# Designing a helical minibinder for the FAD assembly factor SdhE

Target, SdhE from Alphaproteobacteria: MDGLELRRKRAVYRALHRGTKELDLILGRYAEARVPLMEEAQLASFETVLAAQDPDVDLWIRKGDAPGELSAIVAEIRDFYRL

Starting binder, 88 residues: QINIENLSERERREYRRRRRERRVNRFLMEQIKRELKRIKKLISKVKQVIKGAVNSKESPEQRIRKIQMLLIEIRNRLNRIRIYLRLL

In silico complex, binder last:
């Protein structure tokens, strides 16, 4: 298993096991569908979302006003849910 | 209620999986109901602003801004419901 594929599997696991029921469902469903398809840059952006605090992530998904470096990945998450 | 002791291991895993799914769906339905209640309250506030329940000294521009902020919040609540519906 190459290093990128290991990072993908870890990111999916992290999304599913954040510890809050709502975000586990939201990020977990997205990660299962899309992370296997991600290349390095997109995966790094998603990993940054996973490292953020729950209130920030929740706000970014609801409003779409993520920081510039995360705006593309948050837009992809919002598009997955057709927001 | 099914007695799980009489089931095969495959059937036990299936039973537990379906039980988890029902729990998640009940949680999501409760979240949707809570968001709908919040939206109902926000719509009532919009109606109050439109009817001029606010003192006539407010400019039309101030009233429009109030309505815009309420509509943004309604949109945000609807977006949460859209997510929950896709998780069902």
């Amino acid at each position: 298993m190459d290093g990128l594929e290991l990072r993908r599997k870890r990111a999916v696991y992290r999304a599913l096991h954040r510890g809050t029921k709502e975000l586990d469902l939201i990020l977990g469903r997205y990660a299962e569908a899309r992370v296997p398809l991600m290349e390095e840059a997109q995966l790094a952006s998603f990993e940054t979302v996973l490292a953020a605090q729950d209130p920030d992530v929740d706000l970014w998904i609801r409003k779409g006003d993520a920081p510039g470096e995360l705006s593309a990945i948050v837009a992809e998450i919002r598009d997955f849910y057709r927001l | 209620q099914i007695n799980i002791e009489n089931l095969s291991e495959r059937e036990r895993r299936e039973y537990r999986r379906r039980r988890r799914e029902r729990r998640v769906n009940r949680f999501l339905m409760e979240q949707i109901k809570r968001e709908l209640k919040r939206i109902k309250k926000l719509i009532s506030k919009v109606k109050q602003v439109i009817k001029g329940a606010v003192n006539s000294k407010e400019s039309p521009e101030q009233r429009i801004r109030k309505i815009q902020m309420l509509l943004i919040e309604i949109r945000n609540r609807l977006n949460r419901i859209r997510i929950y519906l896709r998780l069902l």

The site on SdhE combines nonpolar side chains (L25, I26, I61, F80, Y81) with charged ones (K21, E22, R29, D58, R62, K63, R78). All of these lie in helices, and the chain ends in a loop bearing R82 and L83. The binder has two helices, and its starting sequence cannot be placed on the target with confidence.

Every structure and outcome here is a computer prediction, with nothing measured in the laboratory. Each round mutates the baseline, the best design up to that point, and is judged against it. Mutations always refer to the binder.

## Round 1: V24->L + R80->M

Enlarging V24 in the first helix while replacing R80 in the second with methionine leaves predicted affinity about the same. The binder's position is uncertain both before and after, so there are no contacts to interpret. The starting design remains the baseline.

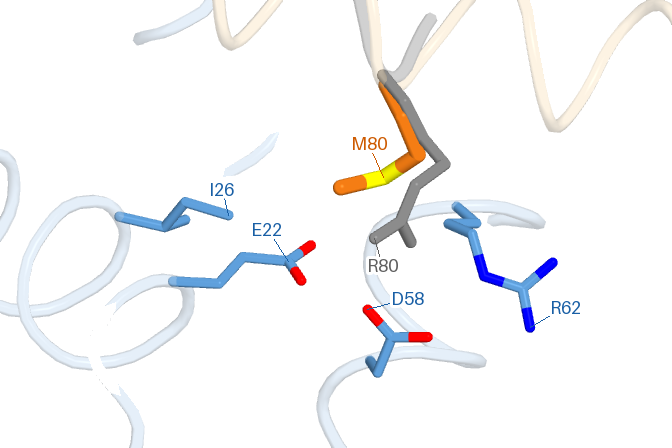
R80->M near target E22, I26, D58 and R62, with the old side chain in gray, the new one in orange and target residues in blue. Each close-up shows one of several predicted models, with close polar atoms joined by dashes; the discussion ignores those that don't recur across predictions.

## Round 2: L87->A

Trimming L87, at the end of the second helix, to alanine is expected to hurt. Lost nonpolar surface is a possible cause, but neither design has a reliable pose to show it. Leucine stays.

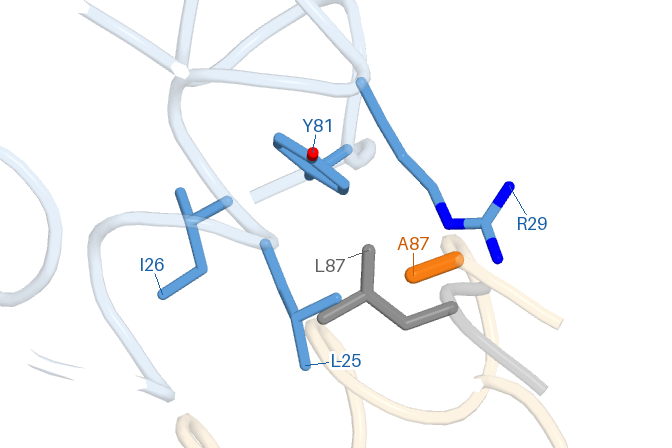
L87->A with target L25, I26, R29 and Y81.

## Round 3: R80->M

On its own, R80->M comes out ahead in the prediction. The binder now takes up a defined position, with M80 lying against target R62. An arginine here would plausibly be repelled by R62, whereas neutral, flexible methionine can follow the nonpolar stretch of its side chain. The contrast with round 1 suggests that V24->L offsets the benefit. R80->M enters the baseline.

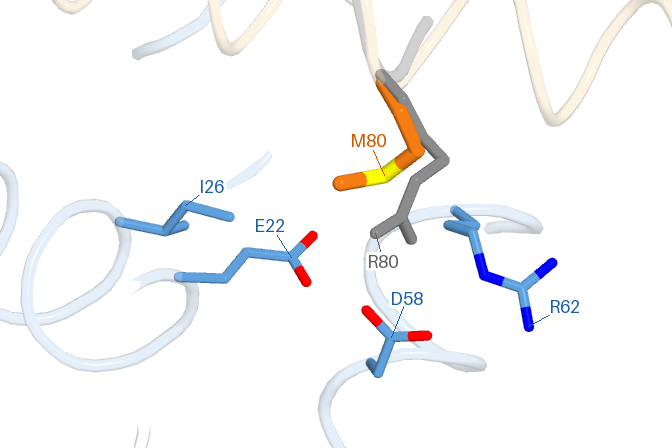
R80->M beside target E22, I26, D58 and R62.

## Round 4: M80->Y + L87->R

With tyrosine at 80 and arginine at 87, predicted affinity decreases sharply. In the baseline, M80 meets target R62, while L87 nestles among target L25, I26, Y81 and R29 and hydrogen-bonds to R29 through its backbone. The variant has no dependable pose. A positive charge seems ill suited to a greasy patch bordered by arginine, but the tyrosine may also contribute. Neither is kept.

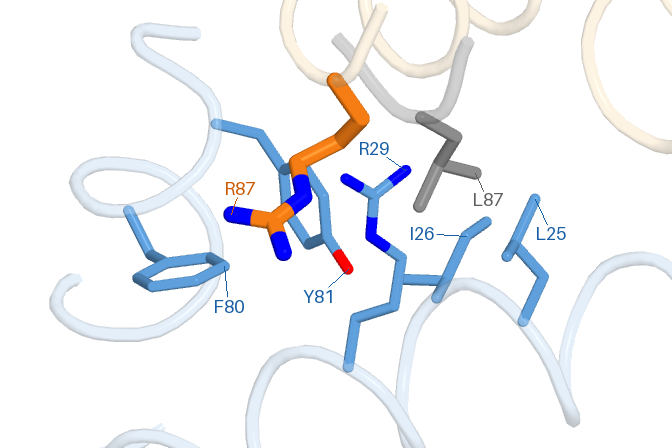
L87->R among target L25, I26, R29, F80 and Y81.

## Round 5: N76->P + N79->Y

This pair in the second helix is expected to reduce affinity greatly. N76 only grazes target R62 and K63, but N79 hydrogen-bonds to the backbone of R62 and rests against target L83. After mutation the binding mode becomes uncertain. Proline tends to disrupt a helix, and tyrosine cannot reproduce the geometry of a short amide, so either could be responsible. Both are discarded.

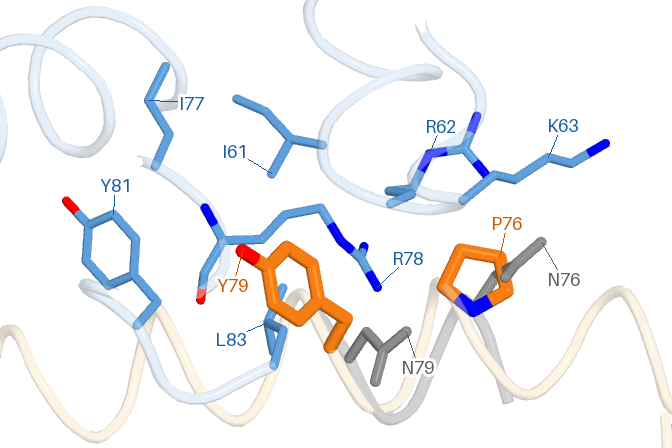
N76->P + N79->Y laid onto the earlier design's pose, with target I61, R62, K63, I77, R78, Y81 and L83.

## Round 6: L87->K

Lysine at 87 comes out far behind in the prediction. Leucine's fit against target L25, I26, R29 and Y81 gives way to a complex that cannot be modelled confidently. A positive charge at this position is thus enough to do the kind of damage seen in round 4. Together with the alanine result, this suggests a need for nonpolar bulk, and L87 is retained.

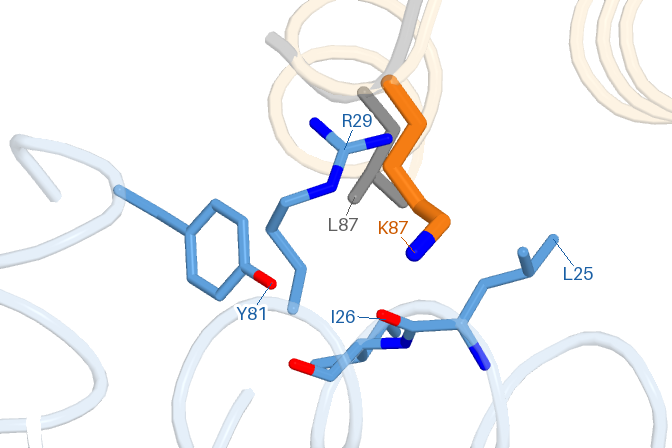
L87->K laid onto the earlier design's pose, near target L25, I26, R29 and Y81.

## Round 7: F27->M

Exchanging F27 in the first helix for methionine is expected to hurt badly. The phenylalanine ring covers target K21, E22 and L25, and without it the pose is no longer well defined. Methionine is also hydrophobic, so the ring's broad, rigid shape is probably what matters. The baseline is unchanged.

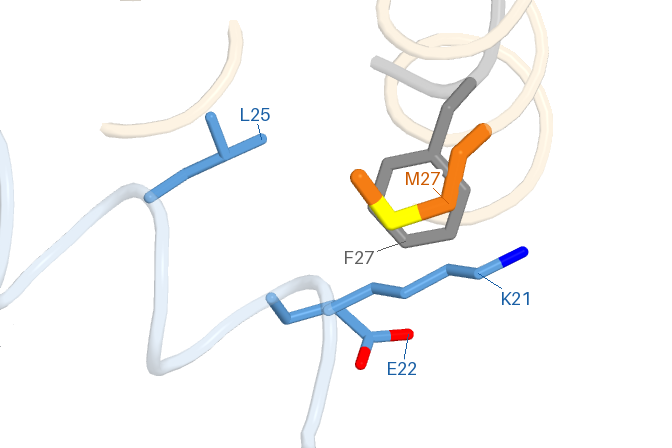
F27->M next to target K21, E22 and L25.

## Round 8: R82->M

Predicted affinity decreases when the binder's R82, in the second helix, becomes methionine. The arginine hydrogen-bonds to the backbone of the target's own R82 and leans on target L83. Methionine has no side-chain donor and only brushes L83, which likely accounts for the loss. Arginine stays.

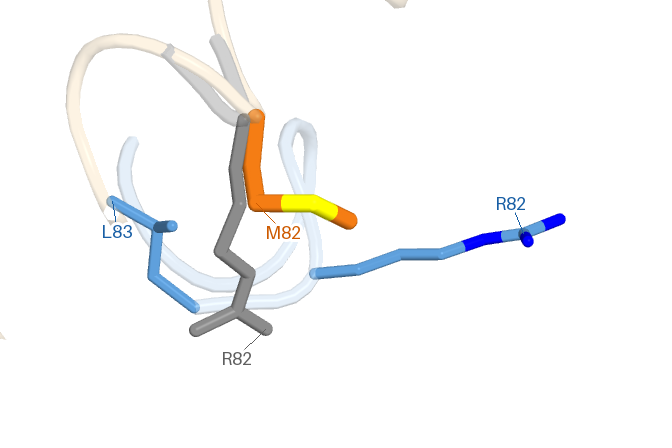
Binder R82->M with target R82 and L83.

## Round 9: I83->M

Methionine in place of I83 is expected to reduce affinity markedly. Isoleucine sits on the second helix against target I26, Y81 and L83, and the variant has no trustworthy placement. This hydrophobic cluster appears to suit a compact, branched side chain better than a longer, floppier one. The mutation is dropped.

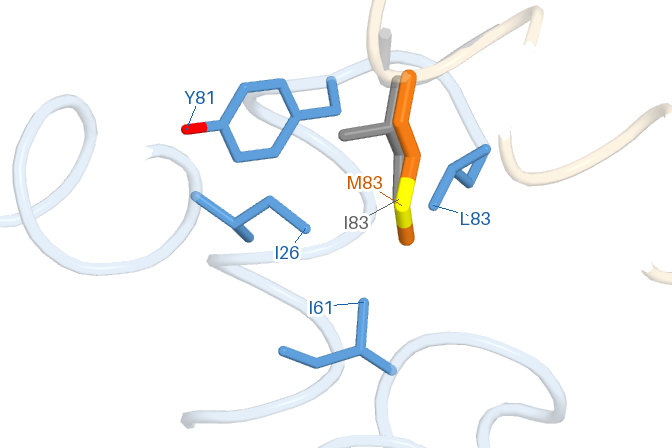
I83->M among target I26, I61, Y81 and L83.

## Round 10: N79->I

The N79->I variant falls far behind in the prediction. Isoleucine cannot make asparagine's hydrogen bond to the backbone of target R62, and the pose becomes uncertain. Although target L83 is adjacent, extra hydrophobicity seems a poor substitute for that polar anchor. N79 remains.

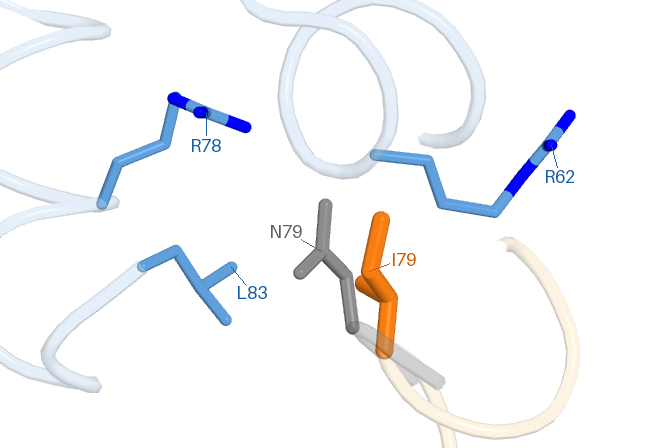
N79->I near target R62, R78 and L83.

## Round 11: Y84->V

Shortening Y84 in the second helix to valine is expected to hurt. Tyrosine lies along target E22 and hydrogen-bonds to it, whereas valine makes no lasting contact. The interface also shifts: binder E35 gains a salt bridge to target R62, M80 reaches target E22 and I26, and binder R77 leaves R62. These gains apparently do not repay the loss, and Y84 is kept.

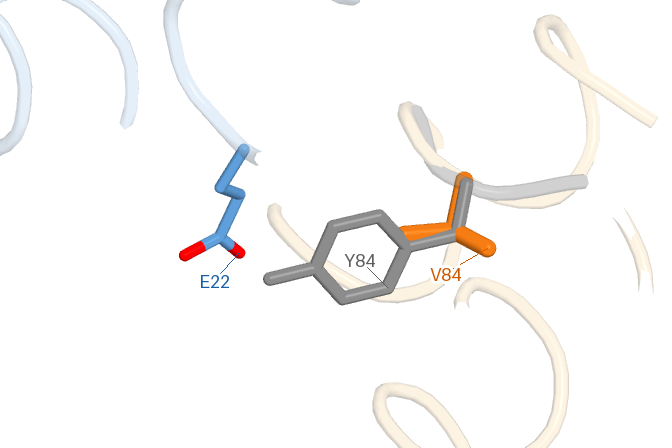
Y84->V opposite target E22.

## Round 12: R23->E + R86->Q

Predicted affinity increases with this pair. Position 23, in the first helix, has no persistent target contact as either residue. In the second helix, R86 lies against target Y81 and R82, close to the latter's like charge. Q86 keeps the Y81 contact, hydrogen-bonds to that residue's backbone, and bonds to target R29 through its own backbone.

Relief of repulsion is a reasonable explanation. However, both mutations make a very basic binder less positive, and their shares cannot be separated. Both join the baseline.

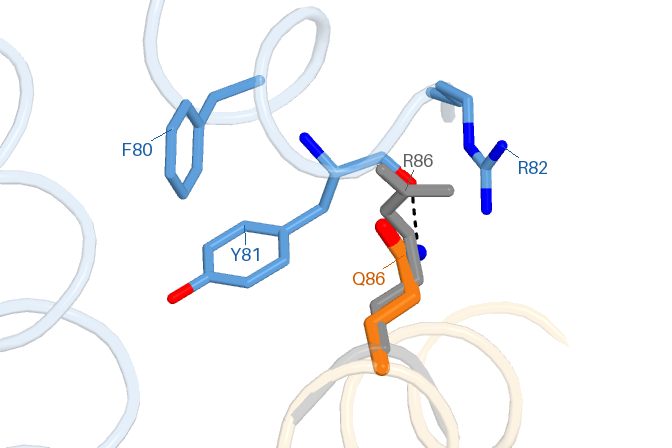
R86->Q with target F80, Y81 and R82.

## Round 13: F27->M

On the updated baseline, F27->M is expected to reduce affinity severely. The binder holds a pose this time, with methionine touching target K21 and E22 but missing L25. Binder Q31 gains a contact and hydrogen bond with E22, while Y84 loses its bond to that residue. The ring may therefore help to position its neighbors, and it stays.

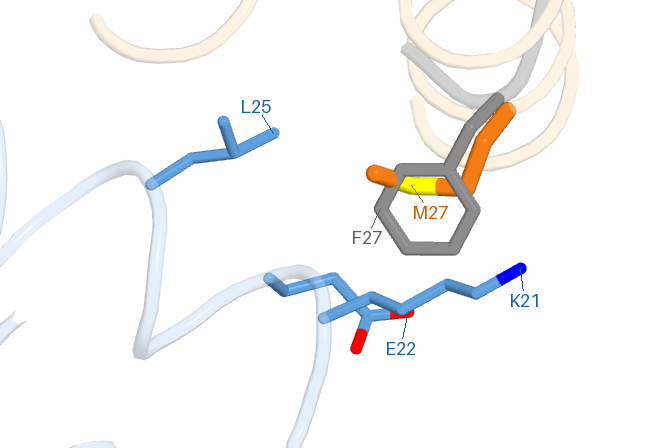
F27->M against target K21, E22 and L25.

## Round 14: N76->G

Glycine at 76 is expected to enhance affinity. N76 rests against target R62 and K63 in this baseline, whereas G76 only skims R62. Meanwhile binder E73, about a turn away on the second helix, forms salt bridges with R62 and K63. Glycine usually costs helix stability, but removing the side chain may let these basic residues reach the glutamate. N76->G is carried forward.

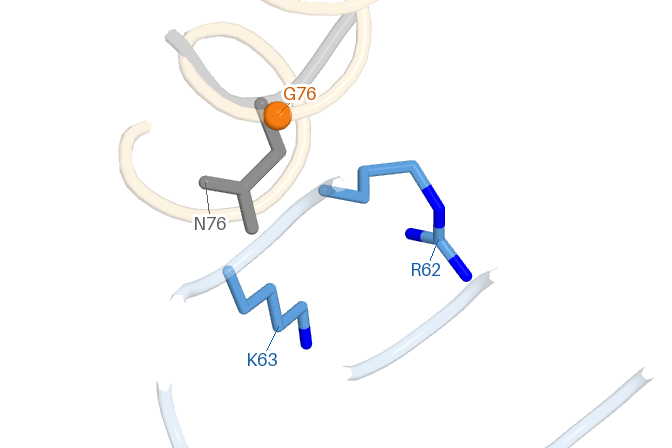
N76->G beside target R62 and K63.

## Round 15: A53->I + R82->K

Together these mutations leave predicted affinity essentially unchanged. Position 53, in a loop, makes no sustained contact before or after. K82 preserves the hydrogen bond to the backbone of target R82 and the contact with L83, and also lies against the target's R82. Set beside round 8, this suggests that position 82 needs a long hydrogen-bond donor, which need not be arginine. The baseline stands.

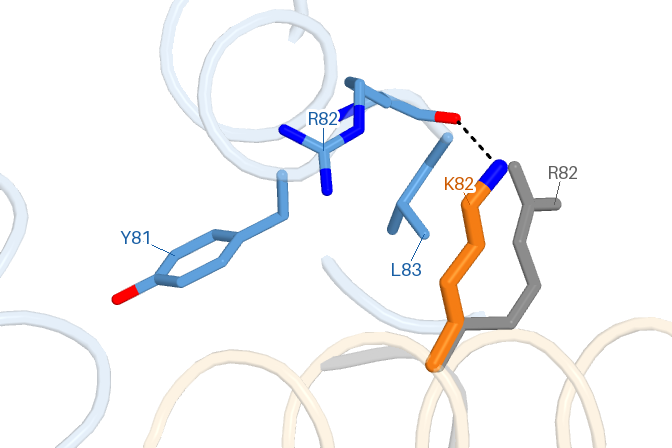
Binder R82->K with target Y81, R82 and L83.

## Round 16: F27->M

With G76 in place, F27->M comes out behind in the prediction, though less steeply than before. Methionine reaches target K21, E22 and L25 just as phenylalanine does, yet binder Y84 loses both its hydrogen bond and its packing with E22. The ring's value may lie partly in supporting that neighboring interaction. F27 is retained.

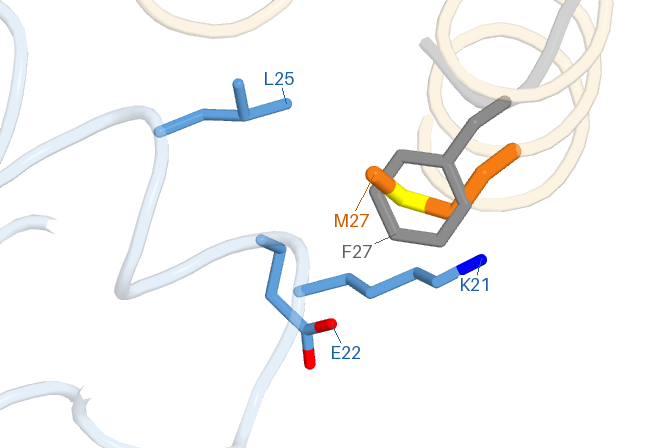
F27->M alongside target K21, E22 and L25.

## Round 17: V24->A + E73->D

Shortening both side chains is expected to have little effect on affinity. V24 sits against target L25, which alanine scarcely reaches. D73 keeps the salt bridge to target K63 but gives up the one to R62. These contacts appear to have some slack, and neither mutation is adopted.

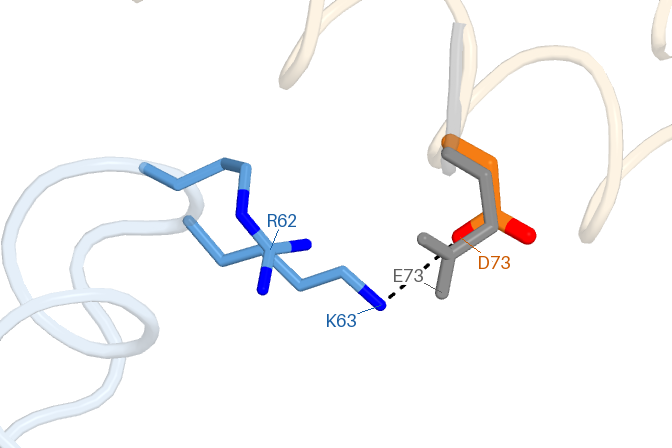
E73->D facing target R62 and K63.

## Round 18: I83->W

Tryptophan at 83 brings a large decrease in predicted affinity. Isoleucine's fit with target I26, Y81 and L83 is replaced by an unreliable pose. The indole is probably too bulky, and with methionine also disfavored, shape seems to matter here as well as hydrophobicity. I83 stays.

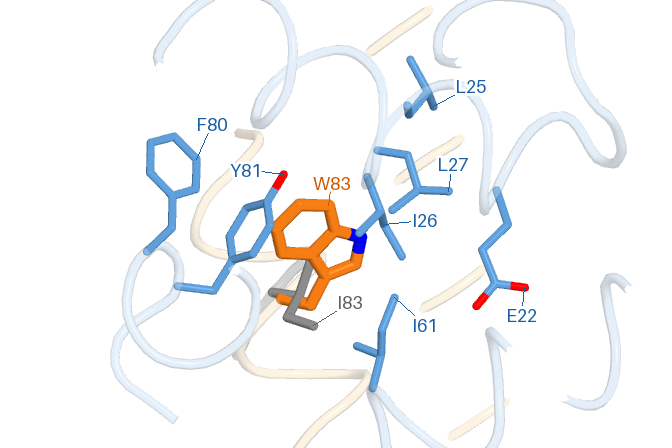
I83->W laid onto the earlier design's pose, with target E22, L25, I26, L27, I61, F80 and Y81.

## Round 19: E5->K + R20->Y

This pair in the first helix is expected to hurt. Neither original residue contacts the target consistently, nor does K5, and Y20 makes only a glancing contact with target L25. The contacts do not explain the result, and both mutations are left out.

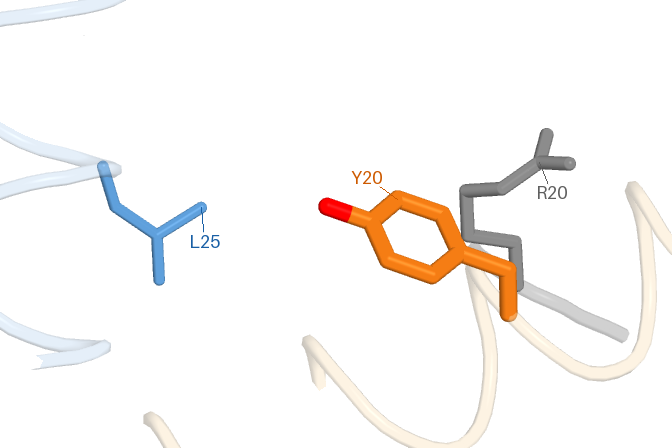
R20->Y near target L25.

## The resulting design

The best design is the baseline from round 14, carrying R23->E + N76->G + R80->M + R86->Q. It comes out far ahead of the start in the prediction, and its interface is modelled with confidence.

Final binder: QINIENLSERERREYRRRRREREVNRFLMEQIKRELKRIKKLISKVKQVIKGAVNSKESPEQRIRKIQMLLIEIRGRLNMIRIYLQLL

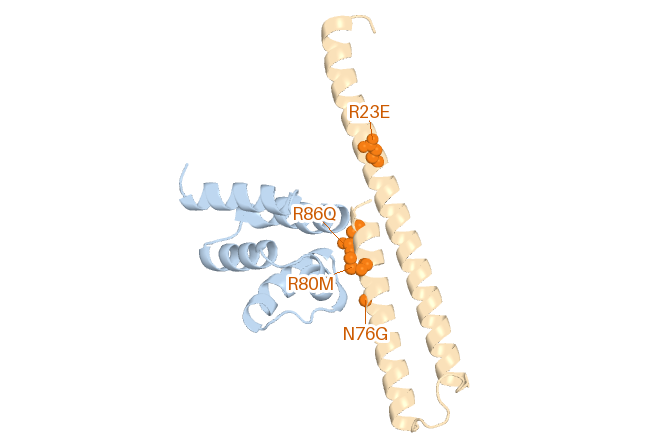
The whole final complex, with the target in pale blue, the binder in pale orange and side chains that differ from the start as orange spheres.

## What SdhE wants from a binder

The predictions favor a closely fitted hydrophobic center: leucine at binder position 87 against target L25, I26, R29 and Y81, and isoleucine at 83 against I26, Y81 and L83. Alongside it, they favor phenylalanine at 27 over target K21, E22 and L25, with binder V24 and L28 also meeting L25.

Around this center, the favored side chains make hydrogen bonds. Binder Y84 pairs with target E22, while N79, arginine or lysine at 82, and Q86 engage the target backbone at R62, R82 and Y81, respectively. Q86 is supported only in combination with E23. Near target R62 and K63, the models favor neutral methionine at 80, glycine at 76 and an acidic residue at 73.

The predictions argue against positive charge at 80 and 87, and probably at 86, although binder R77 remains close to target R62. They also disfavor alanine at 87, longer or bulkier residues at 83, methionine in place of the ring at 27, and nonpolar replacements for the hydrogen-bonding side chains at 79, 82 and 84.